Q: A histidine on one of the target's loops touches two helices of the starting minibinder. It belongs to the Activator of Hsp90 ATPase homologue 1/2-like C-terminal domain-containing protein from Chitinophaga parva.

Target: MTMEVFSLQKRIAINASPAVIWEALTVPAVMQRWIVDVPVQIIITPRCGGQLQFSGDLHGIPFNNHGEILHWKPEQFVQYTYWSSLSQQADVPEHYARISFRLDEPGHLHFAQENILTAPTYHHFNYYWNTALGLIKKVCEEPVQ

Starting binder: MSEIEEYVSLYLRAGGGHLRGLVKALREALGDEVEITEDTVRRLLRAAVKRAKNPEEAARLLVEEFRR

The two are predicted to dock like this:
């Protein structure tokens, strides 16, 4: 029996500097504009080994999700683990997804999500990240006043 | 479980998402003749979650509201 593990990769053009894109990916006040469309408290310790927490209320369901920063290279690369308190998966490292953002190519953002454990979850995140990346682009490309 | 019901259940189990994306998926699956809006989905989803024992049941209850 083969156990399938899925991954996603997406690339999007963003007409903004690496600094602007990095801020959208890592500063909680900006992240709130693209992560979900409900109020969310975001706590991020901006270093390798730092902790991530996302907490809020999803249409009547409280959530408290967490992650750990695996790589932190300002304006270049960030990778972190992610686990949802709403999943049916036990809170153990084997079940953590890994999300990464890379700014290697000027004017582009490369996204990946690894360790997706089921096809239905893969299809959900495929839809989710199409929307999320579009919002990141919109936030980054807003005029500076 | 239908594909739309599965999508709704995973939206709930993923720990969040974009309500506009969920609304779009519901419209595509259930048709334009039903009033499917962000406000309606938010209200009915909260009600379904309150009644259901798990996300799969909540998804079924939500979809049933639009197929009545």
């Amino acid at each position: 029996m083969t156990m399938e593990v899925f991954s996603l990769q997406k690339r999007i053009a963003i007409n903004a500097s690496p600094a602007v894109i990095w801020e959208a990916l890592t500063v909680p006040a900006v992240m709130q504009r693209w992560i979900v469309d409900v109020p969310v408290q975001i706590i991020i310790t901006p270093r390798c080994g730092g902790q991530l927490q996302f907490s809020g209320d999803l249409h009547g369901i409280p959530f408290n999700n967490h992650g750990e920063i695996l790589h932190w290279k300002p304006e270049q690369f960030v990778q972190y683990t992610y686990w949802s308190s709403l999943s049916q998966q036990a809170d153990v490292p084997e079940h953590y997804a890994r999300i990464s953002f890379r700014l290697d190519e000027p004017g582009h953002l490369h996204f990946a999500q690894e360790n997706i454990l089921t096809a239905p979850t893969y299809h959900h995140f495929n839809y989710y990240w199409n929307t999320a990346l579009g919002l990141i682009k919109k936030v980054c490309e807003e005029p500076v006043q | 479980m239908s594909e739309i019901e599965e999508y709704v259940s995973l939206y709930l189990r993923a720990g969040g998402g974009h309500l506009r994306g969920l609304v779009k998926a519901l419209r595509e699956a259930l048709g334009d003749e039903v009033e499917i809006t962000e406000d309606t989905v938010r209200r009915l989803l909260r009600a379904a979650v309150k009644r259901a024992k798990n996300p799969e049941e909540a998804a079924r209850l939500l979809v049933e509201e639009f197929r009545r």

What kind of evidence do we have?

A: All structures and binding outcomes here are model predictions, and experiments might disagree. Each round substitutes binder residues in the baseline, the best design so far.

Q: With tryptophan in place of both Leu12 and Gly17, and tyrosine in place of His18, would binding stay the same?

A: No, predicted binding falls sharply, with no reliable pose. Originally, binder Leu12 grazes the target, Gly17 bonds backbone to backbone with target Asp37, and His18 hydrogen-bonds to the backbone of target Trp34. Crowding is plausible, but no single substitution can be blamed.

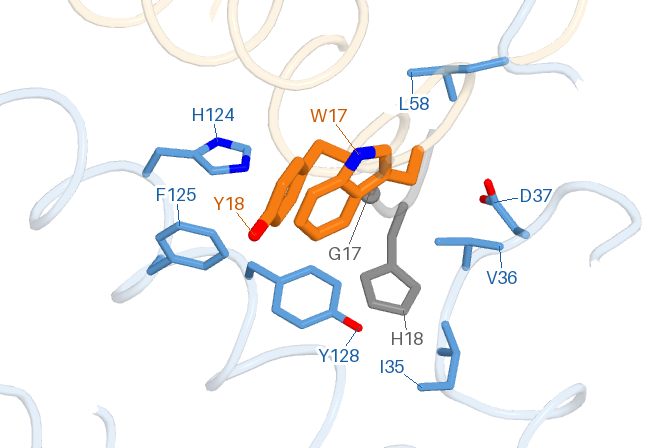
Tyrosine replacing His18 and tryptophan replacing Gly17, overlaid on the earlier pose near target Asp37 and Tyr128, with old side chains gray, new ones orange and target residues blue. Only one of the repeated predictions is pictured each time, with dashes for its possible hydrogen bonds; the discussion ignores those that don't recur across predictions.

Q: How should isoleucine in place of Leu10 rank?

A: Above the baseline in predicted binding, so it carries forward. Both first-helix side chains rest on target Pro120 and His124, and binder Arg13 gains contact with target Ser87. Isoleucine's branching may fit better, though the contacts hardly explain the gain.

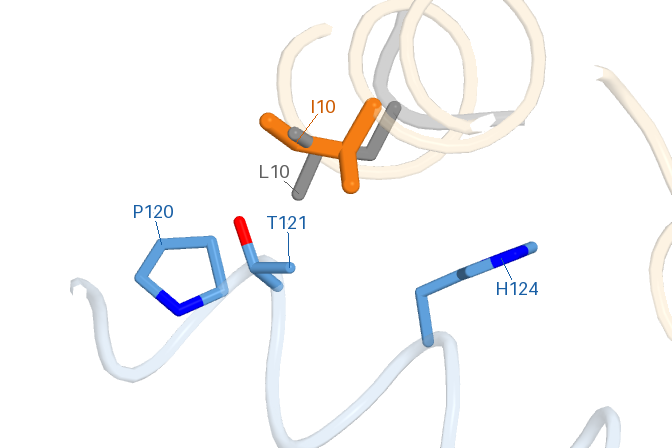
Isoleucine replacing Leu10, beside target Pro120 and His124.

Q: Is glycine in place of Ala14 an upgrade or a downgrade?

A: A large predicted downgrade, leaving the pose uncertain. This loop alanine touches target Phe125, and its backbone bonds to target Tyr82. Losing the methyl probably removes packing and loosens the loop.

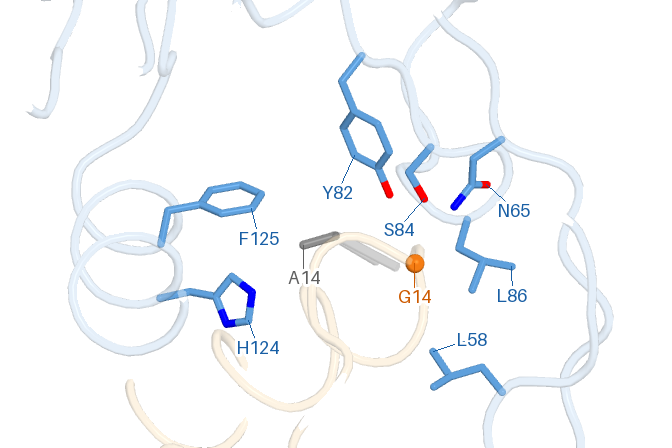
Glycine replacing Ala14, overlaid on the earlier pose near target Tyr82 and Phe125.

Q: Is methionine in place of Arg13 likely to make the binder stickier?

A: No, it is predicted to be far less sticky. At the first helix's end, methionine keeps the backbone bonds to target Ser84 and Ser87 but loses the hydrogen bond to target Gln88. Arginine's polar tip may matter, though that loss seems small for such a drop.

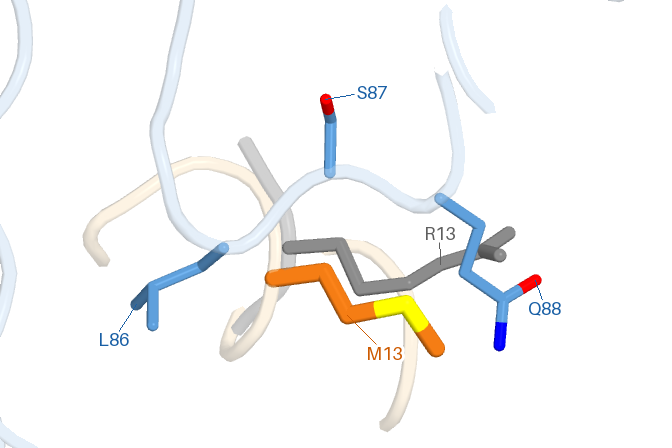
Methionine replacing Arg13, beside target Leu86, Ser87 and Gln88.

Q: Would histidine in place of Gly16 outcompete the baseline?

A: Yes, the prediction favors it, and it becomes the baseline. The loop glycine only brushes the target, whereas histidine nestles against target Ile35, Phe54, Tyr82 and Tyr128, with backbone bonds to Tyr82 and His124. Filling this aromatic pocket apparently outweighs losing binder Gly17's bond to target Asp37.

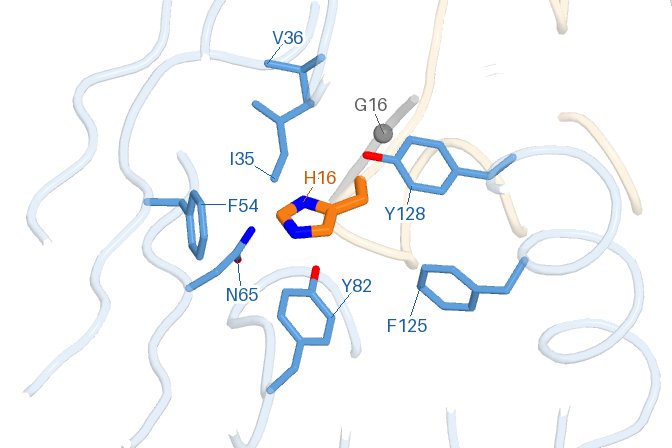
Histidine replacing Gly16, among target Ile35, Phe54, Tyr82 and Tyr128.

Q: Is serine in place of His18 expected to increase affinity?

A: No, a large decrease is expected, and no dependable pose emerges. Besides bonding to target Trp34, this loop histidine lies against target Val36, Asp37, Tyr128, Thr131, Ala132 and Leu135. Serine is probably too short to do both jobs.

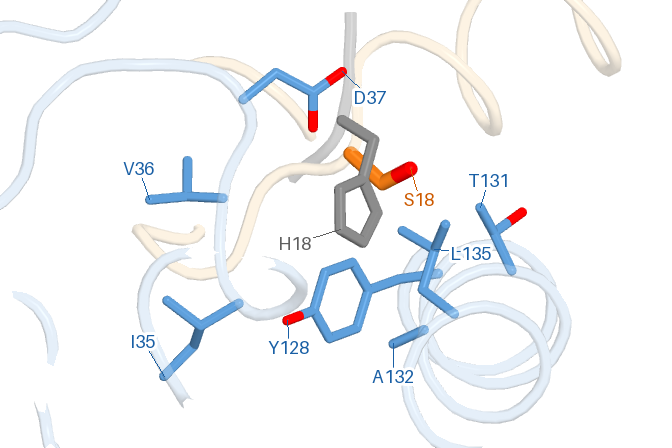
Serine replacing His18, near target Tyr128, Thr131 and Leu135.

Q: With phenylalanine in place of both Tyr7 and Ile10, and serine in place of His18, would binding hold steady?

A: No, predicted binding drops steeply and the pose is unresolved. In the baseline, binder Tyr7 touches target Tyr127, and Ile10 touches target Pro120 and His124. The serine alone causes a similar failure, so this round says little about either phenylalanine.

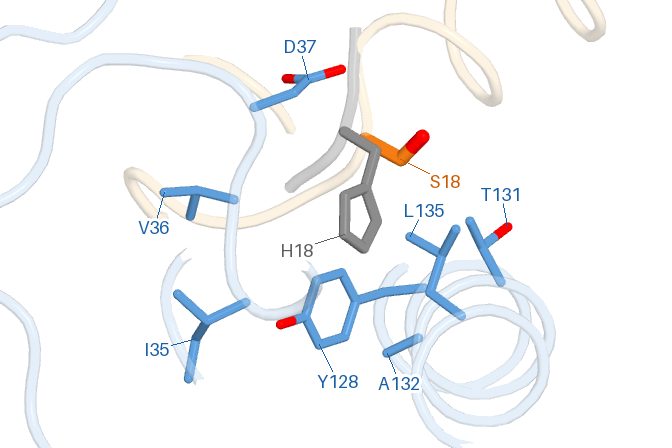
Serine replacing His18, overlaid on the earlier pose near target Val36 and Tyr128.

Q: Where does the variant with aspartate in place of both Leu12 and Arg13, and tryptophan in place of His16, rank?

A: Far below the baseline in the predictions, without a credible pose. Binder Leu12 skims target Leu58 and Ile61, Arg13 bonds to target Gln88, and His16 occupies the pocket. Negative charge near greasy residues or an oversized ring could hurt, but the effects are inseparable.

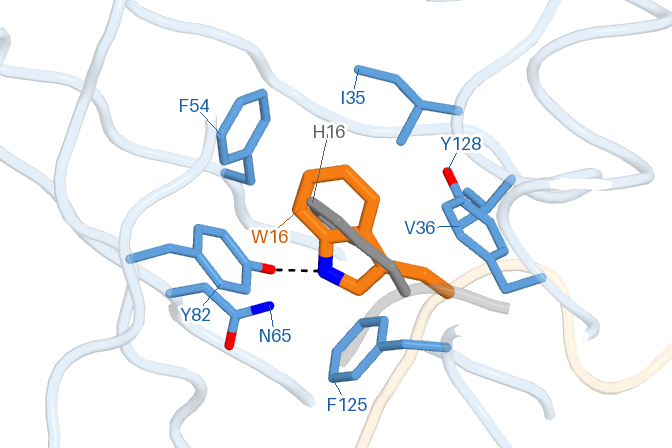
Tryptophan replacing His16, among target Phe54, Tyr82 and Tyr128.

Q: Does glutamine in place of Pro55 count as an upgrade or a downgrade?

A: A predicted upgrade, and it is kept. The fourth-helix proline has no lasting target contact, while glutamine hydrogen-bonds to target Gln88 and the backbone of target Leu86. Binder Glu56 also bonds to Gln88. An amide seems well suited to this loop's polar groups.

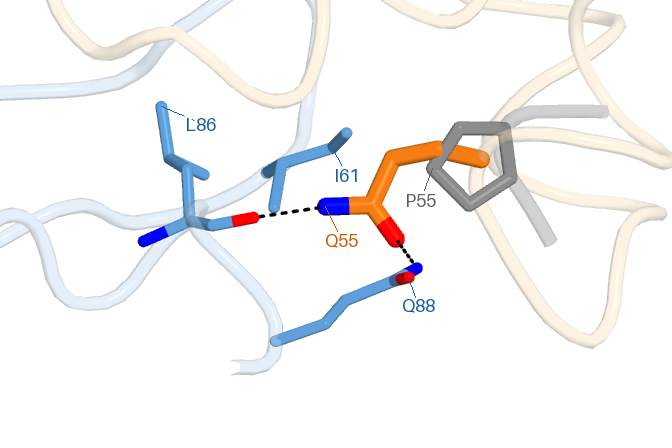
Glutamine replacing Pro55, beside target Leu86 and Gln88.

Q: Should phenylalanine in place of Ala14 make the binder stickier?

A: No, it is modelled as less sticky. The ring reaches target Ser84, Thr121 and Phe125, but binder positions 14 and 16 both lose backbone bonds to target Tyr82. Together with the glycine result, this suggests room for a small side chain that leaves the loop in position.

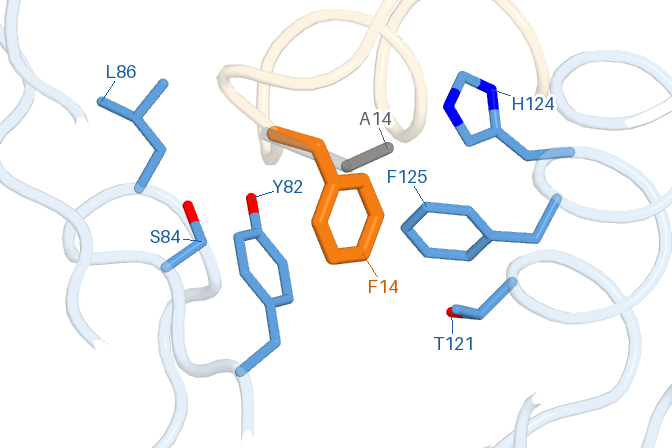
Phenylalanine replacing Ala14, near target Tyr82, Thr121 and Phe125.

Q: Would phenylalanine in place of Leu19 beat the baseline?

A: Plausibly not; they look evenly matched in the predictions, so leucine stays. Both second-helix residues touch target His59 and bond through their backbone to target Asp37. The ring adds no evident contact.

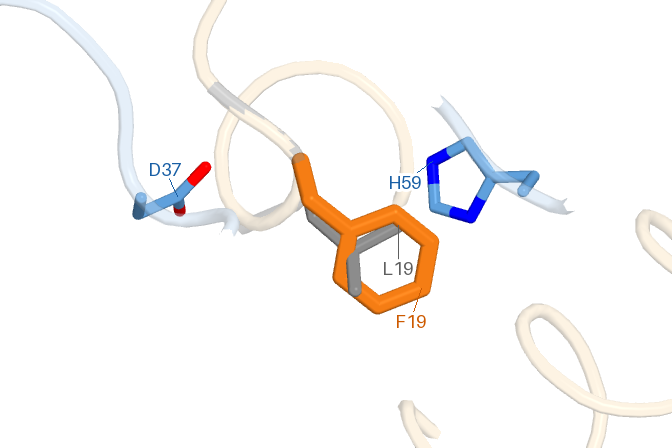
Phenylalanine replacing Leu19, beside target Asp37 and His59.

Q: Are phenylalanine in place of Tyr7, methionine in place of His16 and lysine in place of Glu28 together expected to raise affinity?

A: Yes, an increase is expected, and all three carry forward. Phe7 restores a contact with target Tyr127 that Tyr7 no longer holds steadily. Met16 gives up target Ile35 but reaches target Ile99 and Phe125, and binder Gly15 takes over the backbone bond to target Tyr82. Neither residue at binder position 28 makes steady contact. Better hydrophobic packing may help, but no substitution earns individual credit.

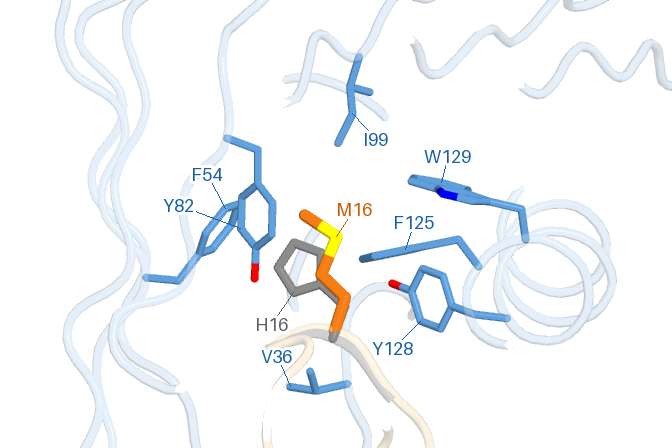
Methionine replacing His16, among target Phe54, Ile99 and Phe125.

Q: With phenylalanine in place of His18, tyrosine in place of Arg42 and tryptophan in place of Leu45, would binding be unchanged?

A: No, it is predicted to weaken greatly, with no trustworthy pose. Phenylalanine cannot make histidine's side-chain hydrogen bonds. On the third helix, Leu45 rests on target His59 and Arg42 just grazes it, so larger rings might crowd it. The cause remains ambiguous.

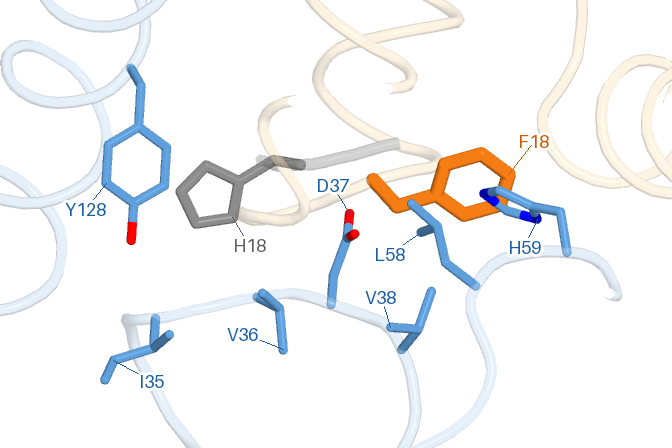
Phenylalanine replacing His18, overlaid on the earlier pose near target Val36 and Tyr128.

Q: How does tyrosine in place of Gly17 rank?

A: Below the baseline in predicted binding. Where glycine makes only glancing contact, tyrosine meets target Val36, Val38 and Leu58. However, binder Arg13 and Gly21 lose backbone bonds to target Ser84 and Tyr127, respectively, suggesting that the bulk displaces the loop and its flanks.

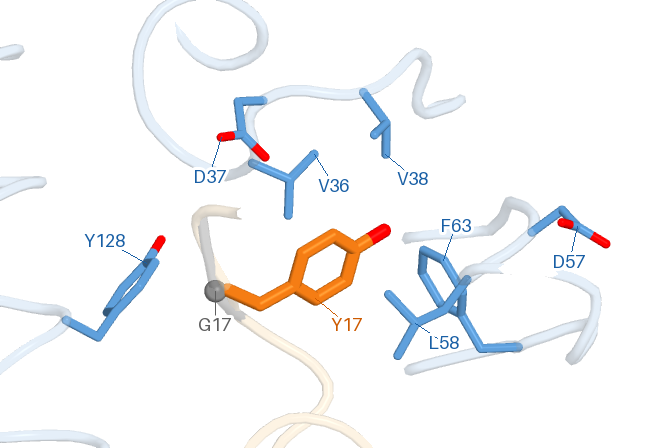
Tyrosine replacing Gly17, near target Val36, Val38 and Leu58.

Q: Is phenylalanine in place of Met16 a step up or down?

A: Neither; it is a predicted sideways move, and methionine stays. The ring adds contacts with target Ile35 and Trp129, while binder Gly15 loses its bond to target Tyr82. These effects may cancel.

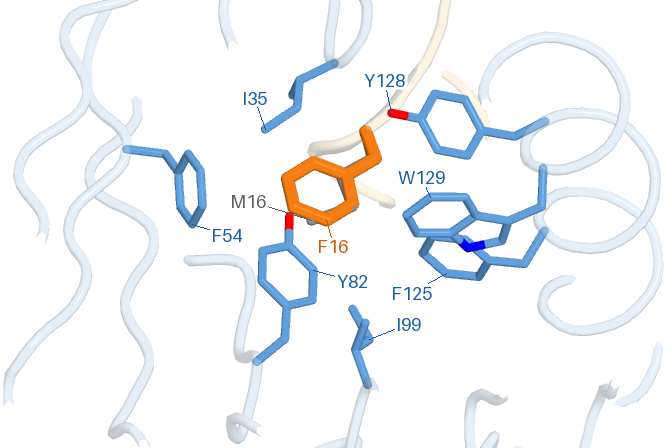
Phenylalanine replacing Met16, among target Ile35, Phe54 and Trp129.

Q: Is isoleucine in place of Val49 likely to add stickiness?

A: No, predicted binding is about the same, so valine stays. This third-helix position keeps touching target Ile61 and trades target Gly60 for His59. Either branched side chain seems adequate.

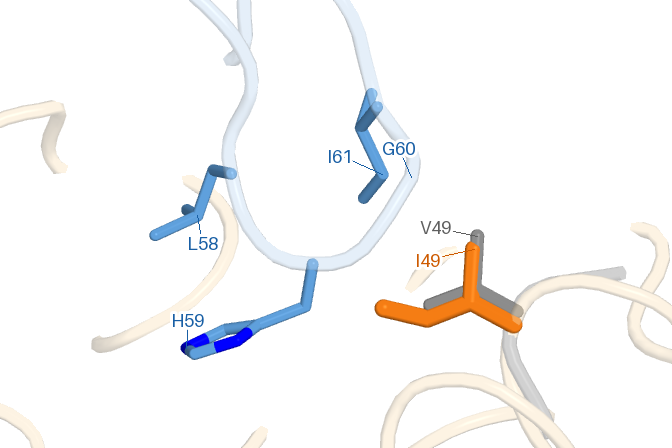
Isoleucine replacing Val49, beside target His59, Gly60 and Ile61.

Q: Would asparagine in place of Leu45 outcompete the baseline?

A: No, it is predicted to lose badly, and its pose is unclear. Leucine offers target His59 a nonpolar surface. A polar amide probably covers that ring poorly and may also unsettle the binder's helix.

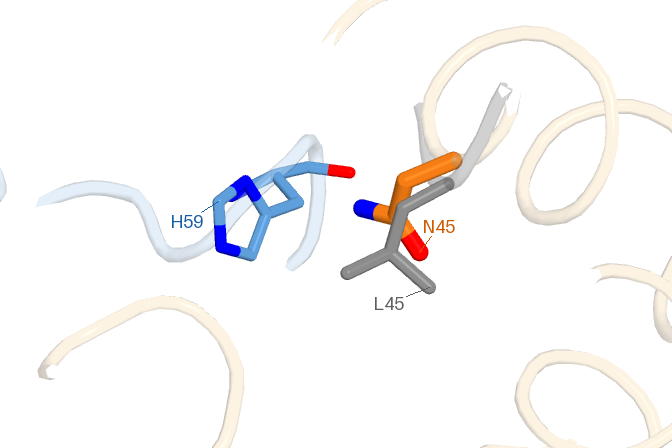
Asparagine replacing Leu45, overlaid on the earlier pose beside target His59.

Q: Which design comes out best?

A: The one carrying Phe7, Ile10, Met16, Lys28 and Gln55. Its modelled interface is confident, and its predicted binding is far better than the starting binder's.

Final binder: MSEIEEFVSIYLRAGMGHLRGLVKALRKALGDEVEITEDTVRRLLRAAVKRAKNQEEAARLLVEEFRR

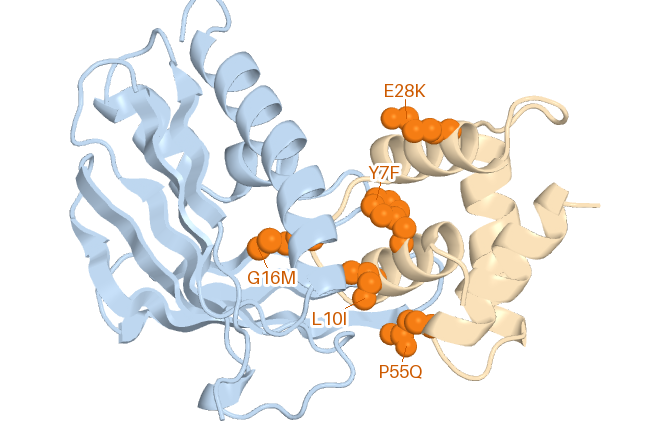
The final complex, with the target pale blue, the binder pale orange and side chains differing from the start as orange spheres.

Q: What does this target want from a binder?

A: The predictions favor a loop that fills the pocket lined by target Phe54, Tyr82 and Phe125, using methionine or phenylalanine at binder position 16. Around it, they favor alanine at 14, glycine at 17 and histidine at 18, preserving hydrogen bonds to target Tyr82 and Trp34.

On the binder's helices, they favor isoleucine at 10 against target Pro120 and His124, leucine at 45 against target His59, and polar Arg13 and Gln55 beside target Gln88. Binder positions 19 and 49 tolerate the hydrophobic alternatives tried.

They argue against bulky rings at binder positions 14 and 17, shrinking Ala14 or His18, removing Arg13's polar tip, and making position 45 polar. Extra contact appears most useful when the loop's backbone stays well anchored.